The target was a cytidyltransferase-like domain-containing protein, or possibly a single domain of it. Its site was a mostly helical surface, with adjoining loops, where hydrophobic side chains lay among charged ones. The binder was an antibody Fv. All structures described here, and all effects on binding, were computed rather than measured.

Target sequence: MKYSMFVGRWQPLHKGHLWLINERLKEGKNVWLAIRDVKPDENNPWTAEEIEKMIHEGELKDLISDGRVVTSIIPDIESINYGRGVGYDIIEHIPPNEIGEISATSIRDQMRKDGKL

Starting design: VH: EVQLLESGGGLVQPGGSLRLSCAASGFTFSLYSMSWVRQAPGKGLEWVSSITLLLDIIYYADSVKGRFTISRDNSKNTLYLQMNSLRAEDTAVYYCARGLGLDAGGGDDEPVWGQGTTVTVSS VL: QAVLTQPASLSASPGASASLTCTLRSGINVGRDSIYWYQQKPGSPPQYLLRYYSDSFKQQGSGVPSRFSGSKDASANAGILLISGLQSEDEADYYCMIRHKSAYVFGGGTKLTVL

Folding the sequences together gives this model.
Amino acid sequence: MKYSMFVGRWQPLHKGHLWLINERLKEGKNVWLAIRDVKPDENNPWTAEEIEKMIHEGELKDLISDGRVVTSIIPDIESINYGRGVGYDIIEHIPPNEIGEISATSIRDQMRKDGKL
Amino acid sequence: EVQLLESGGGLVQPGGSLRLSCAASGFTFSLYSMSWVRQAPGKGLEWVSSITLLLDIIYYADSVKGRFTISRDNSKNTLYLQMNSLRAEDTAVYYCARGLGLDAGGGDDEPVWGQGTTVTVSS
Amino acid sequence: QAVLTQPASLSASPGASASLTCTLRSGINVGRDSIYWYQQKPGSPPQYLLRYYSDSFKQQGSGVPSRFSGSKDASANAGILLISGLQSEDEADYYCMIRHKSAYVFGGGTKLTVL
């Protein structure tokens, strides 16, 4: 079984991320969300374990139950390294502008202004 | 401003059909799961059907499976509920809802409800 | 056995606190579900109040006063809506909701009377 991997902090997972994931799902691909285990701070208010629970409770819940999406917590990374012929595709998804403007930073900033974080 | 406006309710005989519409505005319609929830006179809320953001996966309450069909047209920002083989127990106010409990984790998206449209099934 | 059970009614005095419970059926662990709360006044559609999963994963609805808060009682297998500093406009029906087996399930609702 092969997966389309997305690597991120997901602080939090948002509609922009879901758009990217859905592009692979629409192609019939299974998706693996790798969650970087980052130390909690102002820009990462949730632990990786809390993020994984939030992802499993949200829009992906049924797809995870069906095995179309899997999650795992990975050690934090500083680089991704490869040689010739890595044996998989590296794909850049370019969303429409309105979707590309969605950001976790803006969401967290708004949550703090609203007293929700 | 997020707005949901239901229409298409009315009086219908048992066994009849109605199509409900929910016109949406103020948000990117295709990025949200959408639901129908109904409330019989003097009763509580009952979830009817949802269509998800991801892959347009459709779910129905057991009480309406086989009789009701949810759909949406993203080009018209409209959610539909086709109701066939209507029964007296389908009498209710039908609400359109954005996102009920489907969200992308800790995002700031919250459920939003329409004003409802009344369906009366009576002989 | 109903998936979610709420008391049919609750009364409390202005300025006091009301604790509305939403008990999950045996076999469903409250610790693994987000509990959604909705307020409905006569003649109006329901309005979203808040969602509670944990203190680190929760959401207050837009414009919902901070005197509304959510919690869980693990020993009772219940979600809790706490309304402090009760005001006359808090008199309404309150519904809890969870997602269960690909369905959304509402509790039967609690009519809160502010005397």
């Amino acid at each position: 079984m092969k997966y389309s991997m997305f690597v991120g902090r997901w602080q939090p997972l948002h509609k922009g991320h879901l758009w990217l994931i859905n592009e692979r799902l629409k192609e019939g691909k299974n998706v693996w969300l790798a969650i970087r285990d980052v130390k909690p701070d102002e820009n990462n208010p949730w632990t990786a374990e809390e993020i994984e629970k939030m992802i499993h409770e949200g829009e992906l819940k049924d797809l995870i139950s069906d095995g179309r999406v899997v999650t795992s917590i990975i050690p934090d990374i500083e680089s991704i390294n490869y040689g010739r012929g890595v044996g998989y595709d590296i794909i850049e998804h370019i969303p429409p502008n309105e979707i590309g403007e969605i950001s976790a930073t803006s969401i967290r900033d708004q949550m703090r202004k609203d007293g929700k974080l | 401003e997020v707005q949901l406006l239901e229409s298409g309710g009315g009086l219908v005989q048992p066994g009849g059909s109605l199509r409900l519409s929910c016109a949406a505005s103020g948000f990117t319609f295709s990025l949200y799961s959408m639901s129908w929830v109904r409330q019989a006179p003097g009763k509580g809320l009952e979830w009817v059907s949802s269509i998800t953001l991801l892959l347009d996966i459709i779910y129905y309450a057991d009480s309406v499976k086989g009789r009701f069909t949810i759909s949406r047209d993203n080009s018209k920002n409209t959610l539909y509920l086709q109701m066939n083989s209507l029964r007296a127990e389908d009498t209710a106010v039908y609400y359109c809802a954005r996102g009920l409990g489907l969200d992308a984790g800790g995002g700031d998206d919250e459920p939003v409800w329409g004003q409802g449209t009344t369906v009366t099934v009576s002989s | 056995q109903a998936v979610l059970t709420q008391p049919a009614s609750l009364s409390a005095s202005p300025g006091a606190s009301a604790s509305l419970t939403c008990t999950l059926r045996s076999g469903i662990n409250v610790g693994r579900d987000s509990i959604y709360w909705y307020q409905q006044k006569p003649g109006s559609p329901p309005q979203y109040l808040l969602r509670y999963y944990s203190d680190s994963f929760k959401q207050q609805g837009s414009g919902v006063p901070s005197r509304f808060s959510g919690s869980k009682d693990a020993s009772a297998n219940a979600g809790i809506l706490l309304i402090s500093g009760l005001q006359s406009e808090d008199e309404a029906d309150y519904y809890c909701m969870i997602r269960h087996k690909s369905a959304y399930v509402f509790g039967g609702g609690t009519k809160l009377t502010v005397l």

Binder residues carry the prefix H: for the heavy chain or L: for the light chain, and target residues have no prefix. Numbering is sequential along each chain and follows no antibody scheme.

In the starting model, CDR-H2 laid H:L53, H:L54 and H:L55 across a patch that included L18, L25, L60 and L63. H:L31 and H:Y32 met K15, H:S33 hydrogen-bonded to E59, and H:A104 rested against H14 and L18. On the light chain, L:Y53 and L:F57 covered K53 and M54, while L:R99 formed a salt bridge with D62. Each variant made one substitution in the baseline, meaning the best design up to that point, and was compared with it.

H:D108L, in CDR-H3, gave a large predicted gain. The aspartate had only grazed I107, Q110 and M111, whereas the leucine packed against P12, I107 and M111. A backbone hydrogen bond also appeared between H:L53 and N22. A carboxylate is costly to strip of water and gets little back from nonpolar neighbours, so the gain probably came from giving this hydrophobic patch a matching side chain. This variant became the baseline.

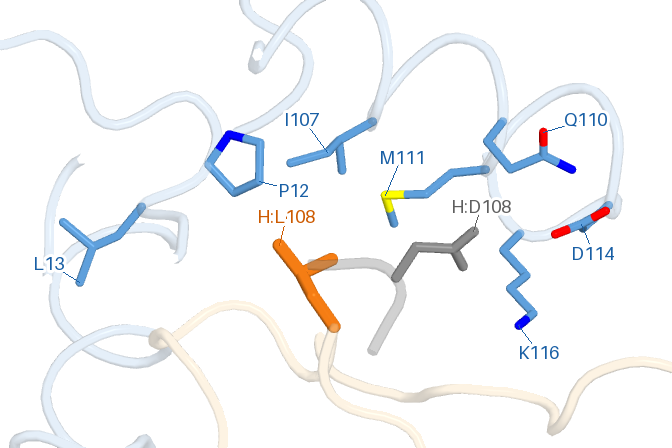
H:D108L near P12, I107, Q110 and M111, with the old side chain in gray, the new one in orange and target residues in blue. Dashes in these pictures mark polar contacts in a single prediction; only those that persist from model to model count as bonds in the text.

H:G105A, in the same loop, left predicted binding about where it was. The glycine had brushed M54, and the added methyl group settled against both L13 and M54. Elsewhere H:E110 gained a salt bridge with K116, but H:L108 lost its packing against I107, H:L102 left G58, and the bond from H:L53 to N22 disappeared. These changes may have cancelled out. The glycine was kept.

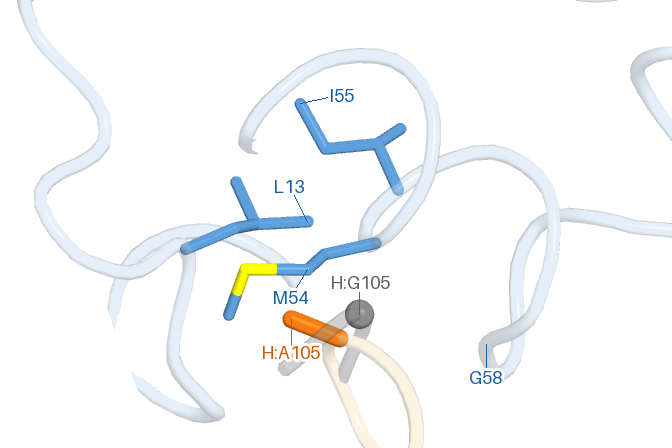
H:G105A with target residues L13, M54, I55 and G58.

H:L54F, in CDR-H2, was predicted to impair binding severely. The leucine had sat among N22, L25, E59, L60 and L63, and the phenylalanine touched all of these and L18 as well. Its neighbours, however, lost ground: H:L53 and H:L55 gave up their backbone hydrogen bonds to N22, and H:L53 no longer lay against E59. The rigid ring probably fitted only by displacing the loop, so touching more of the target did not make it a better fit. The baseline was unchanged.

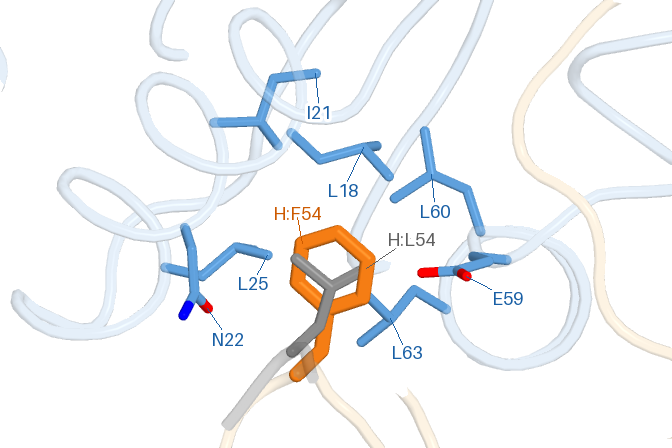
H:L54F among L18, N22, L25, E59, L60 and L63.

H:L55F, one position along, produced a large predicted loss. The leucine had leaned on L25 and K26 while its backbone hydrogen-bonded to N22. The phenylalanine variant could not be placed reliably, so there were no new contacts to explain the result. A ring may have been too bulky here, but that remained a conjecture, and the leucine stayed.

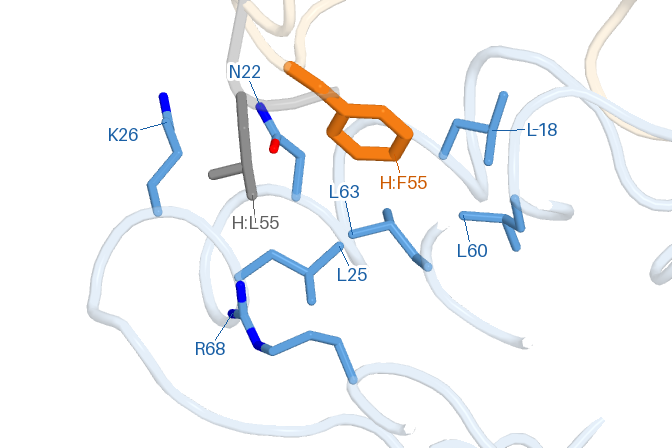
H:L55F in the vicinity of N22, L25, K26 and L63.

With L:R99S, in CDR-L3, predicted binding fell sharply. The arginine's salt bridge with D62 was gone, and the short serine made only glancing contact with K61. Although L:D33 picked up a salt bridge with K61, the heavy chain lost the hydrogen bond from H:S33 to E59, along with the packing of H:L53 against E59 and of H:L102 against G58. Serine was probably too short to reach D62, and releasing that residue may have loosened the hold on the nearby target loop. The substitution was dropped.

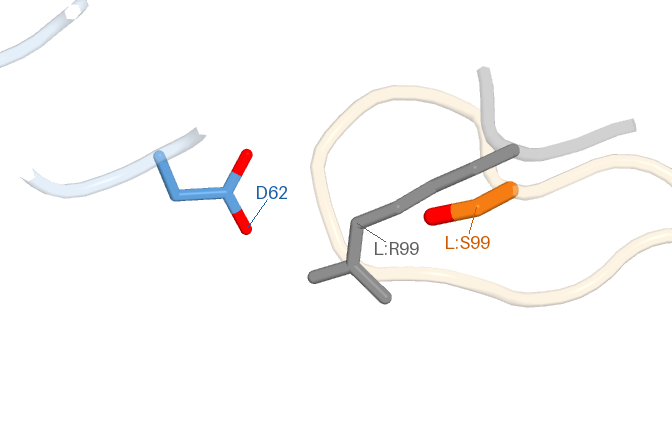
L:R99S beside target residue D62.

H:D103R, a charge reversal in CDR-H3, was predicted to impair binding. Both residues made the same backbone-to-backbone hydrogen bond with E59, so the direct contact did not account for the difference. The losses lay elsewhere, between H:L102 and G58, H:A104 and L18, and H:L53 and N22. A positive charge near E59 might have looked attractive, but no salt bridge formed, and the long side chain may instead have disturbed its own loop. The baseline kept its aspartate.

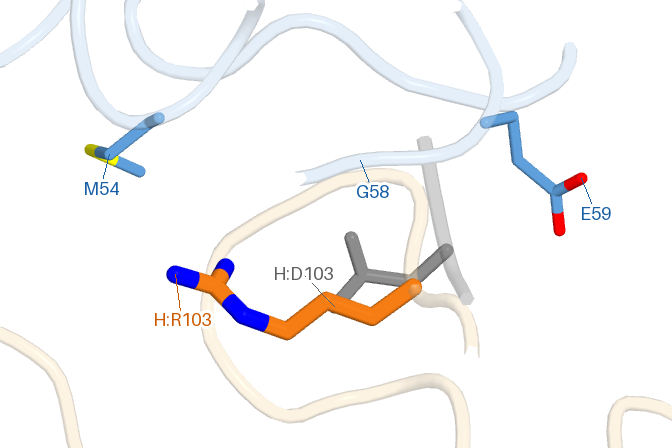
H:D103R alongside M54, G58 and E59.

H:A104V, at the next position, brought a predicted loss. The alanine had fitted against H14 and L18, while the valine retained only L18. The carboxylate of H:D103 also came close to the like-charged E59, and H:L53 lost its bond to N22. Valine branches right next to the backbone, and that bulk probably shifted a closely fitted loop into a less favorable position. The alanine was retained.

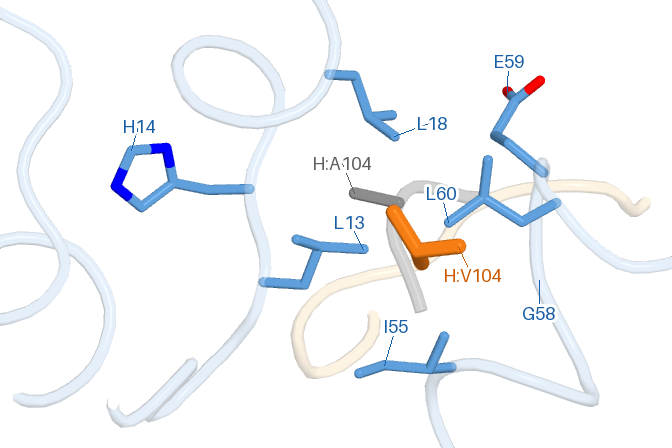
H:A104V with L13, H14, L18 and E59 around it.

L:H100L, in CDR-L3, made no appreciable difference to predicted binding. Neither histidine nor leucine held a lasting contact with the target, and a new salt bridge between L:K101 and D66 brought no evident benefit. A hydrophobic side chain presumably had little to offer without a surface to cover. It was not carried forward.

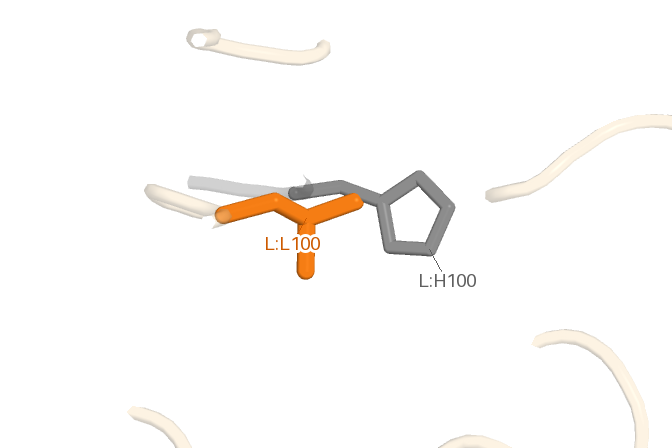
L:H100L, with no target residue near enough to be shown.

H:S33Y, in CDR-H1, led to a large predicted loss. The serine had hydrogen-bonded to E59, but the tyrosine variant gave no trustworthy arrangement from which to read contacts. Tyrosine also has a hydroxyl, though it holds it much farther out on a large ring, which may not have fitted the space. The baseline stood.

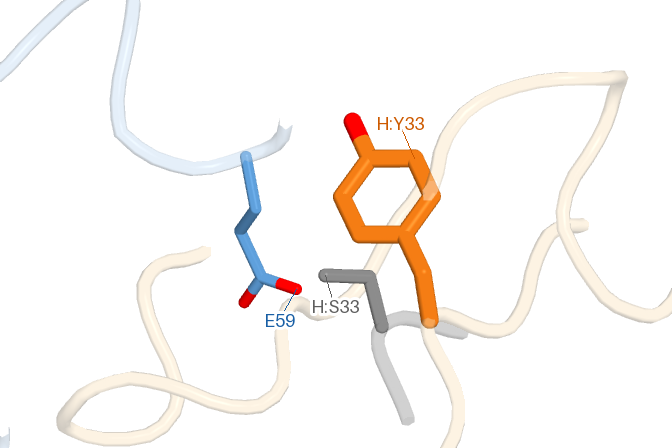
H:S33Y next to target residue E59.

H:S33Q, at the same position, was predicted to impair binding, though by less than tyrosine. The glutamine made no persistent target contact in place of the serine's bond to E59. H:L53 also lost its contacts with N22 and E59, and H:A104 came away from H14. Since both replacements were capable of hydrogen bonding, the results suggested that serine's small size mattered and polarity alone was not enough. Serine remained.

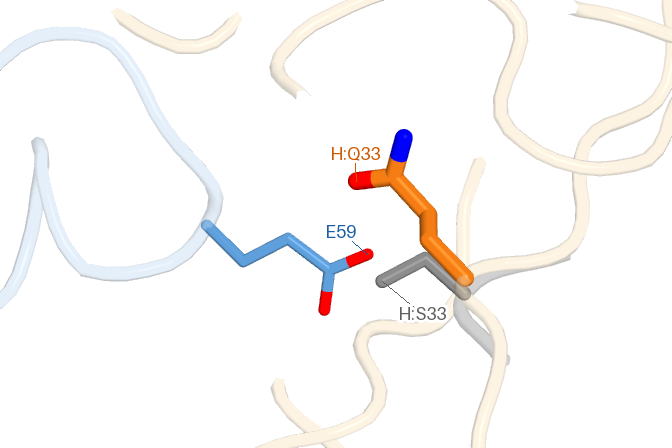
H:S33Q shown with E59 of the target.

L:R99H was predicted to improve binding. The histidine replaced the salt bridge to D62 with a hydrogen bond to the same residue. Salt bridges formed from L:D33 to K61 and from H:E110 to K116, and L:S62 hydrogen-bonded to K116. Set beside the serine variant, this suggested that the position needed to reach D62 but did not need a salt bridge, and the more compact histidine may have let other contacts settle. The bond from H:L53 to N22 was lost here too, so its absence alone was a poor explanation for earlier losses. This variant became the baseline.

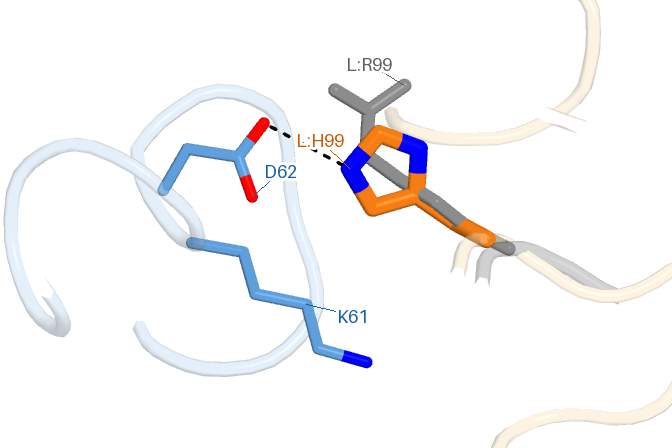
L:R99H near K61 and D62.

H:L102I, in CDR-H3, was essentially neutral for predicted binding. The leucine had lain against G58 and E59, and the isoleucine kept G58 while exchanging E59 for K61. With size and hydrophobicity nearly unchanged, moving the branch seemed to trade one contact for a comparable one. The leucine stayed in the baseline.

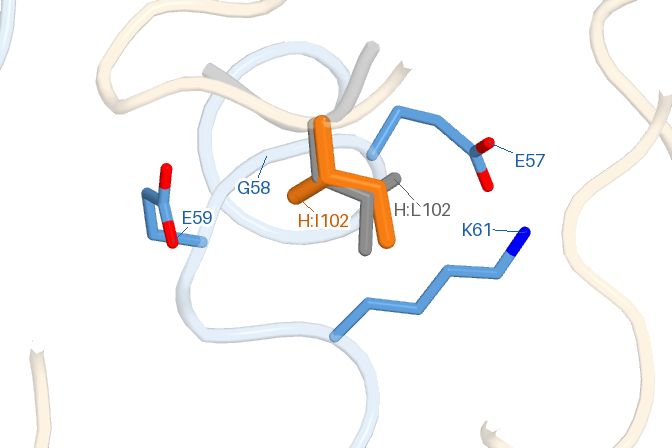
H:L102I beside E57, G58, E59 and K61.

H:L53W, in CDR-H2, yielded a predicted gain. Where the leucine had touched L18 and E59, the tryptophan spread over K15, L18 and W19 and hydrogen-bonded to E59. Indole combines a broad nonpolar face with an NH donor, which probably suited a hydrophobic surface bordered by a carboxylate. The gain came even though H:L31 lost contact with W19, H:L54 left L25, and H:S33 no longer bonded to E59, a role the tryptophan may have taken over. The substitution was carried into the baseline.

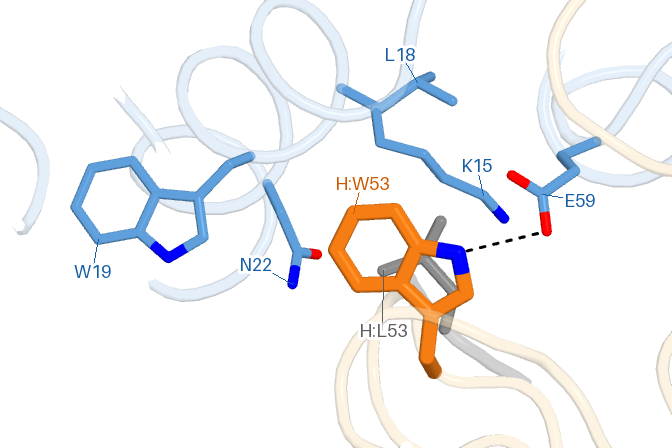
H:L53W with K15, L18, W19, N22 and E59.

H:T28N, in CDR-H1, had little effect on predicted binding. The threonine had made no stable contact, and the asparagine only skimmed E98 and I99. Exchanging small polar residues at the rim probably changed too little to matter, and the threonine was kept.

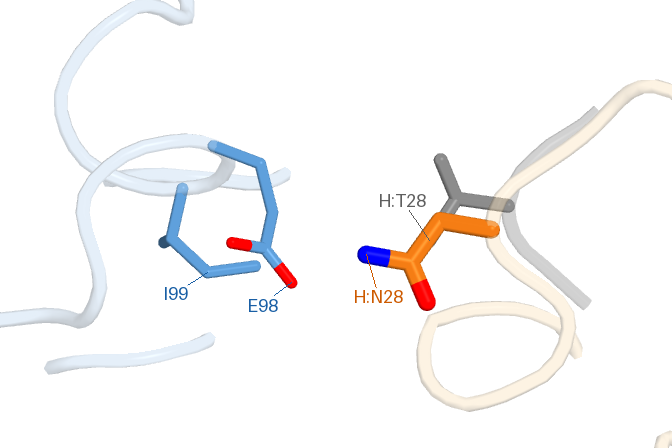
H:T28N near E98 and I99.

The best design combined H:D108L, L:R99H and H:L53W. It showed a large predicted gain over the start, and its interface was modelled with confidence.

Final design: VH: EVQLLESGGGLVQPGGSLRLSCAASGFTFSLYSMSWVRQAPGKGLEWVSSITWLLDIIYYADSVKGRFTISRDNSKNTLYLQMNSLRAEDTAVYYCARGLGLDAGGGLDEPVWGQGTTVTVSS VL: QAVLTQPASLSASPGASASLTCTLRSGINVGRDSIYWYQQKPGSPPQYLLRYYSDSFKQQGSGVPSRFSGSKDASANAGILLISGLQSEDEADYYCMIHHKSAYVFGGGTKLTVL

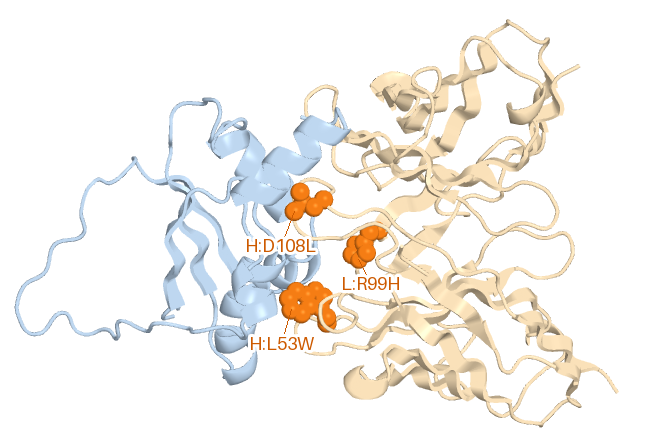
The whole final complex, with the target in pale blue, the binder in pale orange and the side chains changed by H:L53W, H:D108L and L:R99H as orange spheres.

Against this target, the predictions favored hydrophobic side chains sized to each patch: leucine at H:108 against I107 and M111, tryptophan at H:53 across K15, L18 and W19, and leucines at H:54 and H:55 along the helix bearing N22. They also favored a residue at L:99 able to bond with D62, with histidine ahead of arginine, and small residues at H:33 and H:104. Around these, the final model held E59 through H:W53 and the backbone of H:D103, paired H:E110 with K116 and L:D33 with K61, and set the aromatic L:Y53 and L:F57 against the helix bearing K53.

The predictions disfavored aspartate at H:108, phenylalanine at H:54 or H:55, added bulk at H:33 or H:104, arginine at H:103 and serine at L:99. The substitutions tried at H:28, H:102, H:105 and L:100 offered no clear benefit. Extra bulk was best placed where the target offered a matching surface, as at H:53, and was best avoided where it appeared to unsettle the loops around N22 and E59.